The starting design was a 75-residue minibinder modelled with two helices lying against a RinA family phage transcriptional regulator from Caldicellulosiruptor. Every structure and outcome here comes from computational prediction, and none was measured at the bench.

Target sequence: MSMLDSNIFRAIEKVLYHYFDIKRELKDKEEEIMNSHKNELRINITNVGFYSDPTASTAIKLCSEELELMRKWIQIVDLARAKFKDTGKERLLEMKYFEELAIEYICSKLHIERRTFYHWRDDIVVYIANLAAKYGLYDPENNKIEIPAFLTAKSLKKCGTKKNK

Starting design: DLERLEEINEELLDLYARLNQVIDQFRRIADRNGSEEAERIAERLEEQKERVLQLIFRVLILIRREARRERERNQ

Predicted complex (target, then binder):
């Protein structure tokens, strides 16, 4: 394997492009769970004979594998940003993935050639792949990577959002 | 041991980044001066970079195996 597999590379780039969407999705789901907890407390006061514990149930939901996956990806991206802090690579990461600016514009603003742009991009993505492997999200032996479910093609079609499949 | 493997892994990531930087420097020299020797050096460094990337993935596999073993021992 001379290069990171293209499907892994693309998955990591998708996480980078959607970093703020992941943060928003996590916050929204945590708030939804906490609002449900308040309702379950009210219901459990009136339900004799239930074995459920709404506080324990809420804690389990907040620690779900999908929420932990989102927390891990946010942490991985933040660690990569810290690694490259105060360098042109940090600026490239922000301009390419957060601001979604054109490659030609980024190269002009950072005063780099296209060759350097791709090397810096590769440095960033390889570093993130390494972190993802350490967090158990990327399995290099089996060439498998876990990303938040809402970023898959099946999950990008949300209520009120019209995207062609 | 896991801590030592992680140290090796970080050193390899740093080496990968430094190789990219040096390759860029030689490519710029080749472009500026028309130097075939600088271009050949850059190509040799590209080959070494690919080997370093292979080592990174091999060490990652070892890290994941060792982390799995530690989890099983702690259960």
């Amino acid at each position: 394997m001379s290069m990171l597999d293209s499907n892994i590379f693309r998955a990591i780039e998708k996480v980078l492009y959607h970093y703020f969407d992941i943060k928003r999705e996590l916050k929204d789901k945590e708030e939804e769970i906490m609002n449900s907890h308040k309702n379950e407390l009210r219901i459990n006061i009136t339900n004799v004979g239930f074995y459920s514990d709404p506080t324990a149930s809420t804690a389990i939901k907040l620690c779900s594998e999908e929420l932990e996956l989102m927390r891990k990806w946010i942490q991985i991206v933040d660690l990569a940003r810290a690694k490259f802090k105060d360098t042109g690579k940090e600026r490239l990461l922000e301009m390419k993935y957060f601001e979604e600016l054109a490659i030609e514009y980024i190269c002009s603003k950072l005063h780099i050639e296209r060759r350097t742009f791709y090397h810096w991009r590769d440095d960033i993505v390889v570093y993130i792949a390494n972190l993802a492997a350490k967090y158990g999200l990327y399995d290099p032996e089996n060439n498998k990577i876990e990303i938040p479910a809402f970023l898959t093609a099946k999950s990008l079609k949300k209520c009120g959002t019209k995207k062609n499949k | 041991d896991l801590e030592r493997l992680e140290e090796i892994n970080e050193e390899l990531l740093d080496l990968y980044a430094r190789l990219n930087q040096v390759i860029d420097q030689f490519r710029r020299i080749a472009d500026r001066n028309g130097s075939e020797e600088a271009e050949r050096i850059a190509e040799r460094l590209e080959e070494q970079k690919e080997r370093v990337l292979q080592l990174i993935f091999r060490v990652l596999i070892l890290i994941r195996r060792e982390a799995r073993r530690e989890r099983e021992r702690n259960q």

The binder's first helix followed the target helix running from Arg115 to Lys134 and also reached target Lys83. Its second helix met the far end of that target helix, the loop containing Tyr138 and Pro140, and the target's N-terminus.

## Round 1: Glu10Asp

Glu10Asp left predicted affinity about level. On the first helix, Glu10 had only grazed target Lys83, Tyr127 and Lys134, whereas the shorter Asp formed a salt bridge with Lys134. Either acid seemed acceptable between these lysines, and the starting design stayed.

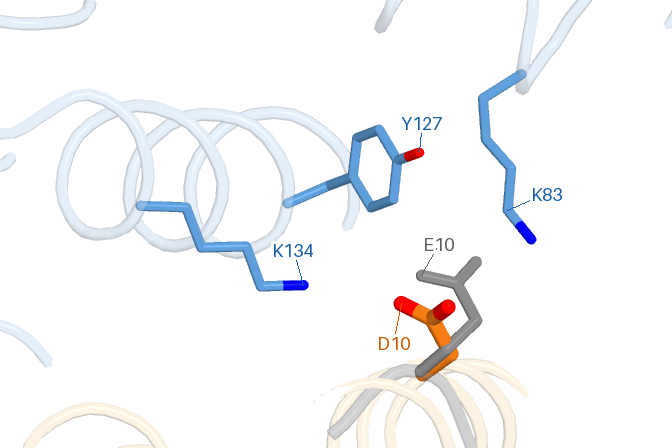
Glu10Asp near target Lys83, Tyr127 and Lys134, with the old side chain gray, the new one orange and target residues blue. These views use one predicted model apiece and draw its polar contacts as dashes; a bond that most other predictions lack is treated as absent in the text.

## Round 2: Asp14Ala

With Asp14Ala, predicted affinity hardly moved, and the mutation was not kept. Alanine gave up the first helix's salt bridge to target Lys83. That pair was apparently worth little, as is common where water competes for the charges.

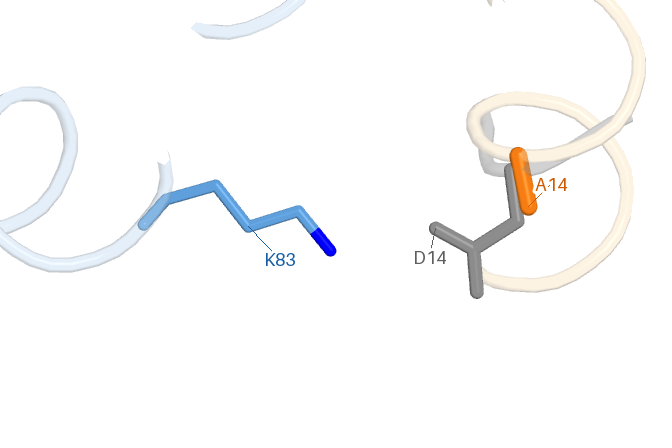
Asp14Ala beside target Lys83.

## Round 3: Arg27Thr + Arg58Glu

Predicted affinity rose sharply with Arg27Thr + Arg58Glu, which became the working design. Binder Arg27 had pressed against target Arg115, placing two positive charges together, and threonine kept the packing without the repulsion. Position 58, on the second helix, had no lasting target contact as either residue. Relief of repulsion is plausible, but neither mutation was tested alone.

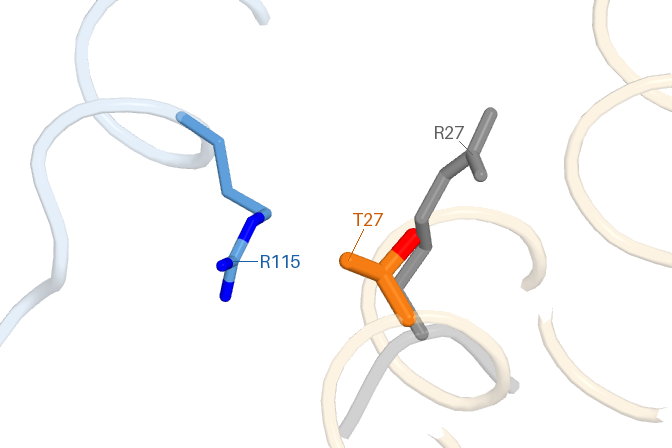
Arg27Thr beside target Arg115.

## Round 4: Arg65Ser

Arg65Ser lowered predicted affinity and was dropped. Late in the second helix, Arg65 had formed a salt bridge with target Glu141. Short, neutral serine made no steady contact, so losing that attraction may explain the fall.

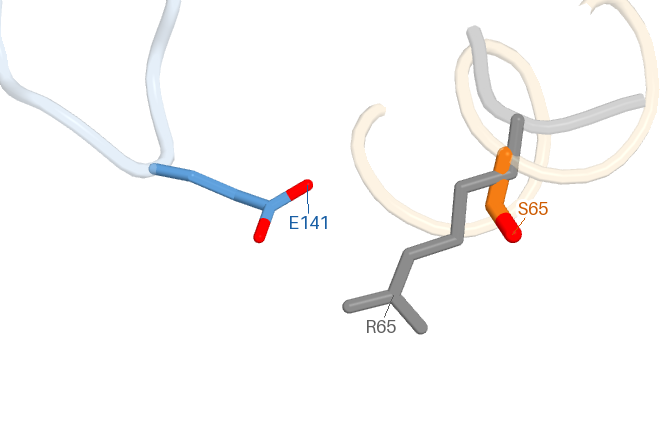
Arg65Ser near target Glu141.

## Round 5: Asp1Met + Arg64Met

Asp1Met + Arg64Met made little difference to predicted affinity, so the working design stood. The binder's first residue stayed clear of the target. On the second helix, Arg64 had packed against target Ala133 and hydrogen-bonded to its backbone, while methionine rested on Pro140 instead. Opposing effects of the two mutations could not be excluded.

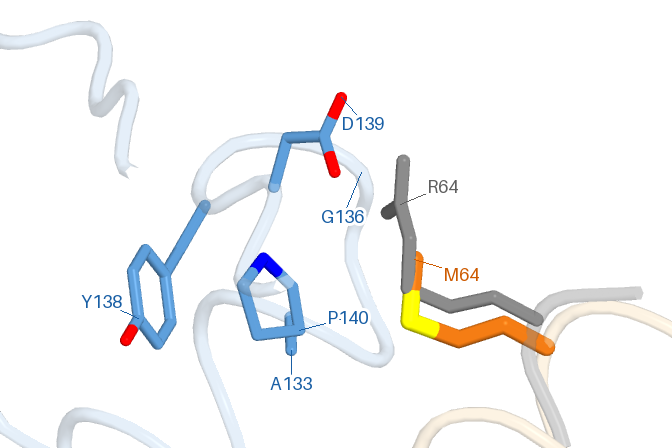
Arg64Met with target Ala133, Gly136, Tyr138, Asp139 and Pro140.

## Round 6: Arg28Gly + Glu46Arg

Predicted affinity fell with Arg28Gly + Glu46Arg, and both were discarded. Binder Arg28 had only brushed target Glu113, and glycine brushed Arg115. Binder Glu46 had a faint contact with target His119 that arginine lacked. Elsewhere, binder Glu50 left target Met3. Glycine may have loosened the first helix, but the two effects were not separated.

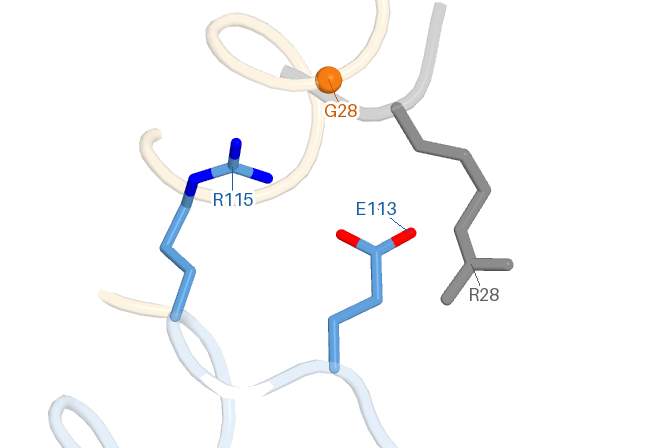
Arg28Gly near target Glu113 and Arg115.

## Round 7: Ile23Arg

Ile23Arg sent predicted affinity steeply down and was rejected. Both side chains packed against target His119, but their first-helix neighbours shifted: Asn20 lost its packing on that histidine, and Asp24 traded its hydrogen bond to target Thr116 for one to Trp120. A long, charged side chain probably fitted poorly where compact isoleucine had sat.

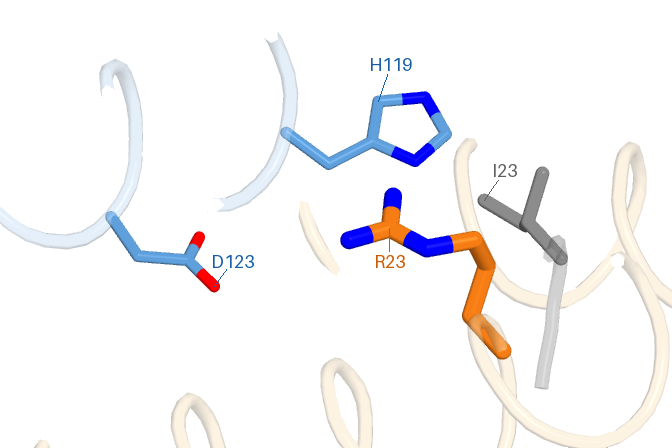
Ile23Arg with target His119 and Asp123.

## Round 8: Leu60Val

Leu60Val raised predicted affinity and joined the working design. On the second helix, leucine had touched target Asn130, Ala133 and Lys134, and valine kept just the latter two. Meanwhile, binder Phe57 gained packing on target Ala129 and Pro140, and binder Glu10 hydrogen-bonded to target Tyr127. The smaller side chain may have let the helices settle more snugly.

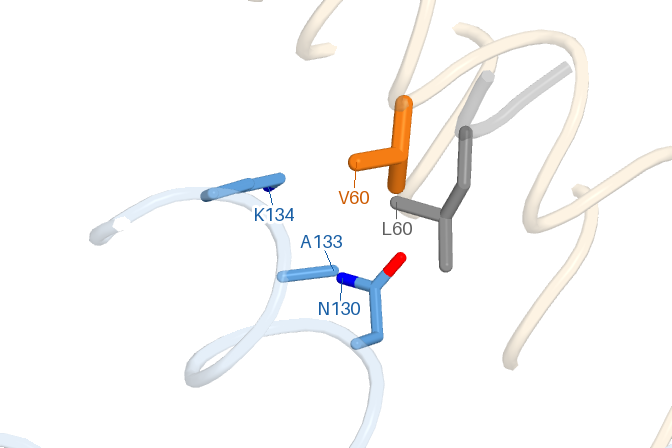
Leu60Val against target Asn130, Ala133 and Lys134.

## Round 9: Tyr16Leu

A large fall in predicted affinity followed Tyr16Leu, so tyrosine stayed. Leucine still packed against target Val126 from the first helix, but binder Glu10 lost its hydrogen bond to target Tyr127 and binder Phe57 left target Pro140. The broad aromatic ring may have supported the seating of both helices.

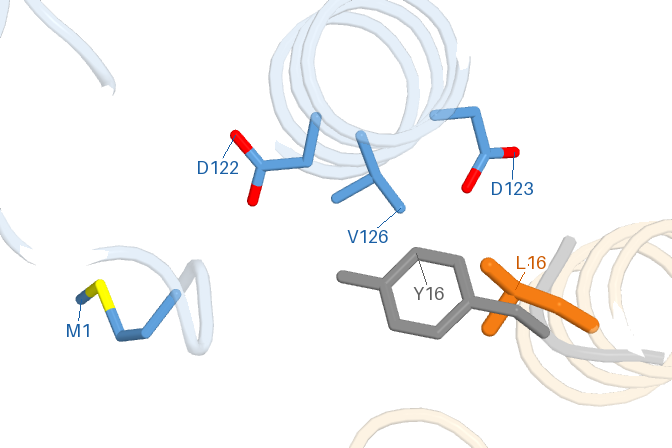
Tyr16Leu with target Met1, Asp122, Asp123 and Val126.

## Round 10: Asp24Tyr

Asp24Tyr cut predicted affinity heavily and was set aside. The first-helix aspartate had nestled against target Arg115 and His119 while hydrogen-bonding to Thr116. Tyrosine kept Arg115 and bonded to Glu113, but lost Thr116 and His119. A small acid seemed better matched to this polar, partly basic niche.

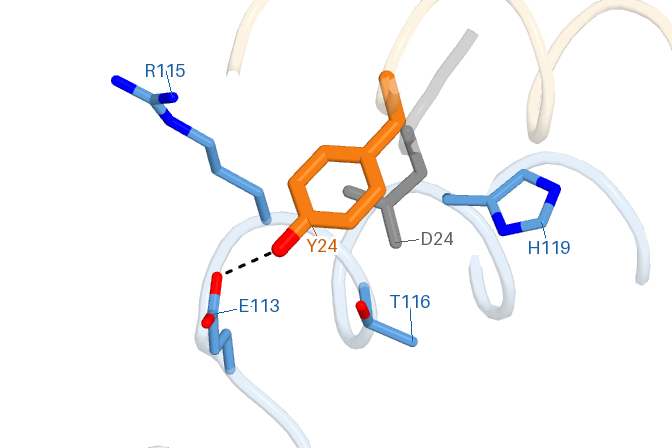
Asp24Tyr among target Glu113, Arg115, Thr116 and His119.

## Round 11: Ile56Asp

Predicted affinity declined with Ile56Asp, which was not retained. Isoleucine on the second helix had packed against target Asn130, and aspartate hydrogen-bonded to it instead. Binder Glu10 also lost its bond to target Tyr127. The new bond probably did not repay the cost of replacing a nonpolar surface with a charge.

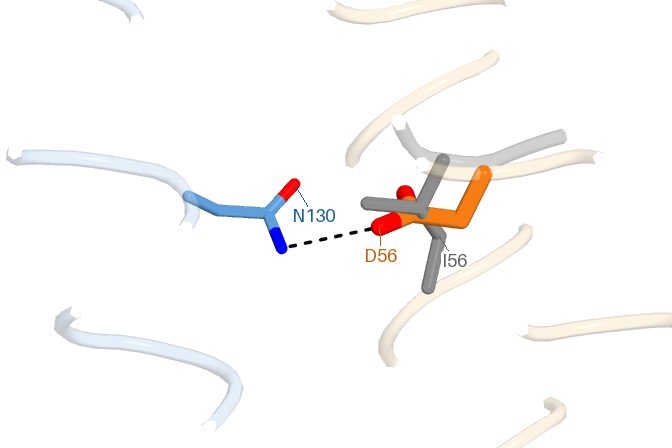
Ile56Asp beside target Asn130.

## Round 12: Arg68Ala

Arg68Ala lifted predicted affinity and was carried forward. Neither residue at this late second-helix position held a target contact. Far away, binder Tyr16 and Asn20 gained hydrogen bonds to target Asp122, with Tyr16 also packing against it. The effect appeared indirect, and the contacts did not show how it arose.

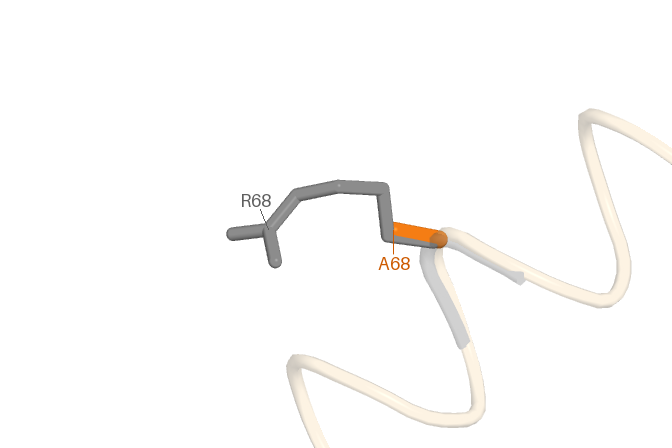
Arg68Ala, with no target residue close enough to be drawn.

## Round 13: Ala67Gln

After Ala67Gln, predicted affinity was essentially unchanged, and alanine remained. Glutamine reached from the second helix just far enough to skim target Lys134, which alanine had not. Binder Asn9 lost its hydrogen bond to that lysine, and the exchange brought no evident benefit.

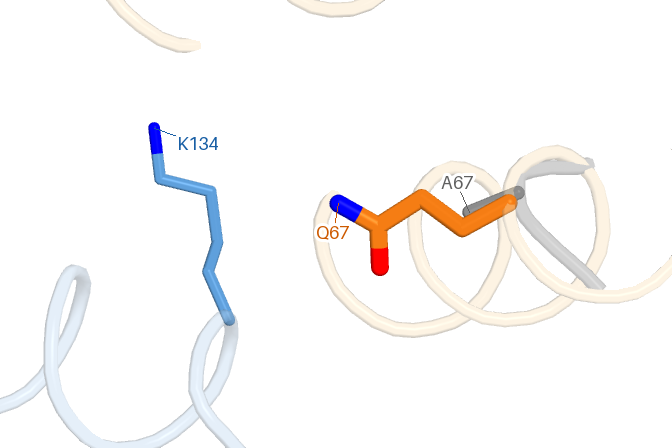
Ala67Gln near target Lys134.

## Round 14: Asp1Met

Asp1Met, this time alone, reduced predicted affinity and was left out. Again the position had no steady target contact. Binder Tyr16 and Asn20 lost their hold on target Asp122, although binder Arg65 regained its bridge to target Glu141. Why a terminal mutation should cause this was unclear, and the background differed from round 5.

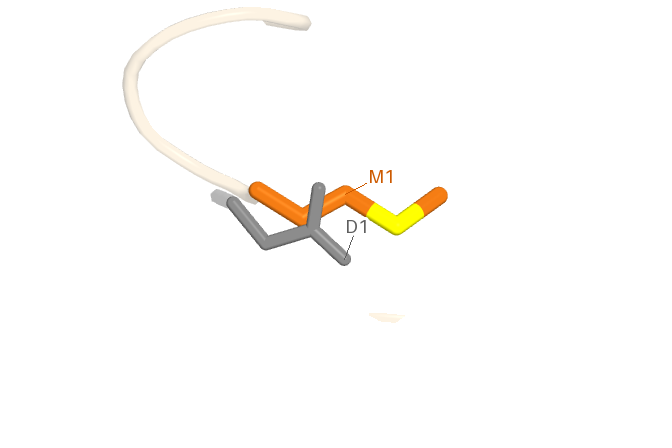
Asp1Met, with no target residue near enough to be shown.

## Round 15: Arg32Glu

Predicted affinity held steady with Arg32Glu, so nothing was adopted. Arginine at this end of the first helix had made no stable target contact. Glutamate came near the like-charged target Glu113, and binder Arg28 approached target Arg115, but these peripheral repulsions apparently cost little.

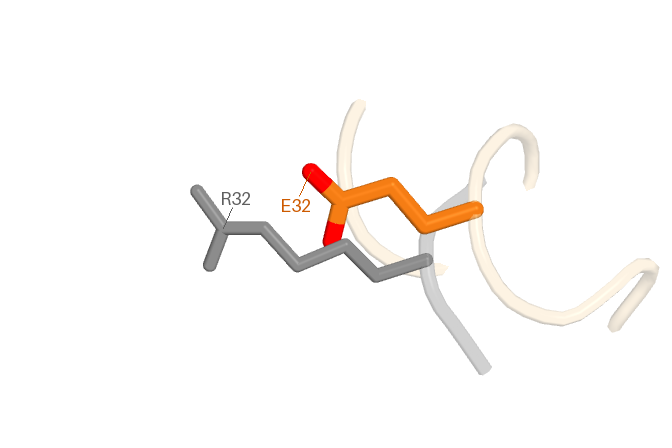
Arg32Glu, shown without target residues because none is close enough.

## Round 16: Asp31Glu + Phe57Thr

Asp31Glu + Phe57Thr produced a steep fall in predicted affinity and went no further. Binder Glu31 preserved the salt bridge to target Arg115 but also neared target Glu113. Binder Phe57 had packed among target Leu4, Ala129, Ala133, Tyr138 and Pro140, whereas threonine merely grazed Met1 and Pro140. Emptying this hydrophobic patch was the likelier cause, though it was not isolated.

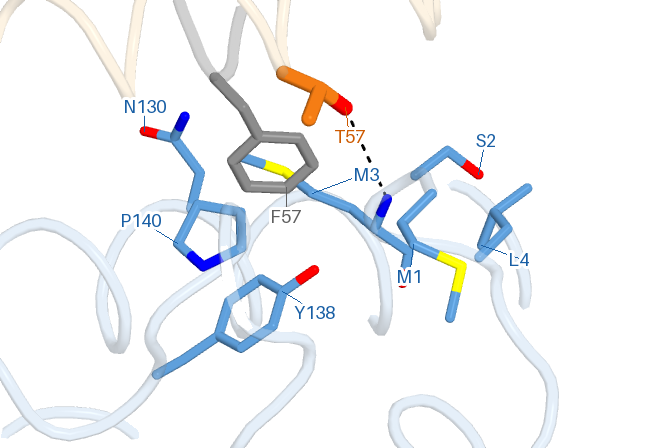
Phe57Thr with target Met1, Ser2, Met3, Leu4, Asn130, Tyr138 and Pro140.

## Round 17: Lys49Met + Phe57Gln

With Lys49Met + Phe57Gln, predicted affinity dropped drastically, and the pair was rejected. The variant could not be placed reliably on the target, so its contacts were unknown. The mutations removed the second helix's lysine that had bridged to target Asp122 and the ring that had filled the hydrophobic patch. Either loss could have contributed.

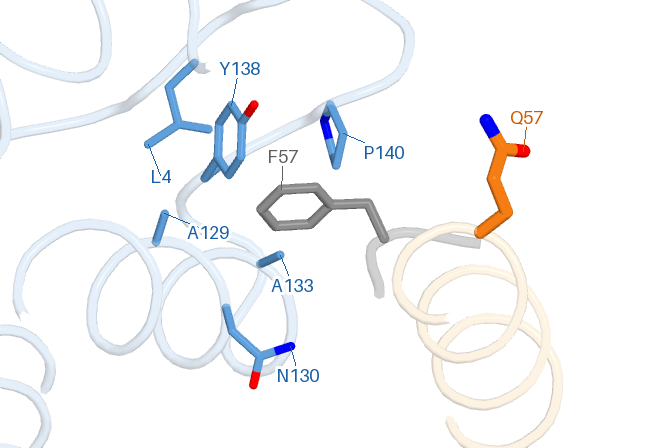
Phe57Gln, laid onto the earlier design's pose, with target Leu4, Ala129, Asn130, Ala133, Tyr138 and Pro140.

## Round 18: Ile56Leu

Ile56Leu neither raised nor lowered predicted affinity appreciably, and isoleucine was kept. Leucine only lightly touched target Val126 and Asn130, where isoleucine had packed on Asn130. Binder Glu10 left target Tyr127 here too, suggesting that aspartate's penalty in round 11 owed more to its own chemistry than to that lost bond.

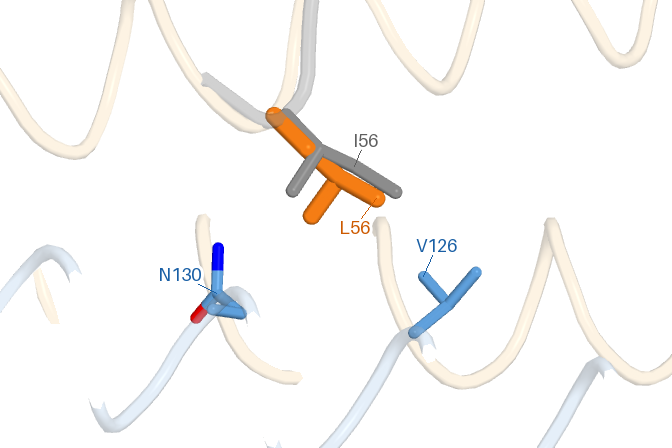
Ile56Leu near target Val126 and Asn130.

## Round 19: Glu10Trp

Glu10Trp brought predicted affinity down and was not taken up. By now binder Glu10 formed a salt bridge with target Lys83 and both bonded to and packed against Tyr127. Tryptophan kept only the packing, while binder Tyr16 and Asn20 lost target Asp122. Since aspartate had been tolerated, this site seemed to prefer an acid to a bulky ring.

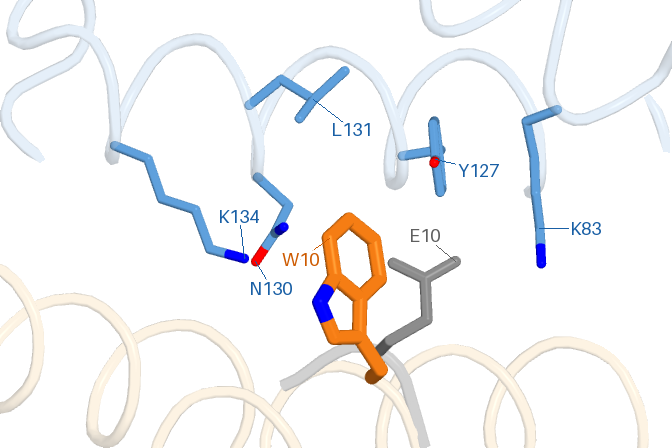
Glu10Trp among target Lys83, Tyr127, Asn130, Leu131 and Lys134.

## What the predictions favor

The best design came from round 12 and carried Arg27Thr + Arg58Glu + Leu60Val + Arg68Ala. Its interface was modelled confidently, with predicted affinity far above the start.

Final design: DLERLEEINEELLDLYARLNQVIDQFTRIADRNGSEEAERIAERLEEQKERVLQLIFEVVILIRREAARERERNQ

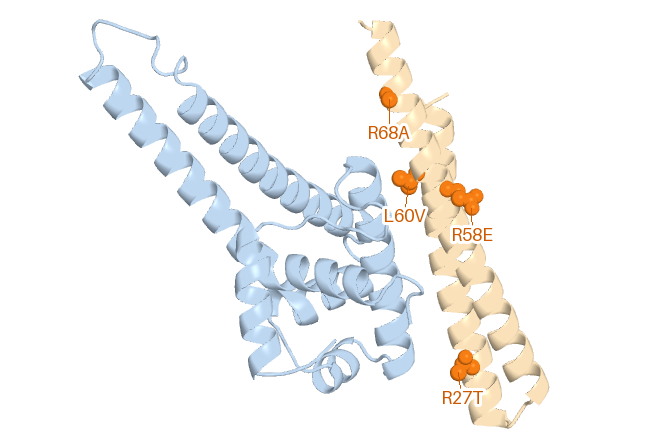
The final complex, with the target pale blue, the binder pale orange and side chains differing from the start as orange spheres.

On the binder's first helix, the predictions favored aromatic Tyr16 over target Asp122 and Val126, compact nonpolar Ile23 by target His119, and small acidic Asp24 at target Thr116. They also favored an acid at position 10 near the target's lysines and, tentatively, neutral Thr27 beside target Arg115.

On the second helix, they favored Phe57 in the hydrophobic patch around target Leu4, Ala133 and Tyr138, although it was only ever replaced alongside another mutation. Around it, they preferred nonpolar Ile or Leu at 56, the smaller Val at 60, Arg over Ser at 65, and Ala at the noncontacting position 68.

The changes to avoid were bulky rings at binder positions 10 and 24, arginine at 23, aspartate at 56, and loss of the rings at 16 and probably 57. A new hydrogen bond or salt bridge did not by itself ensure higher predicted affinity.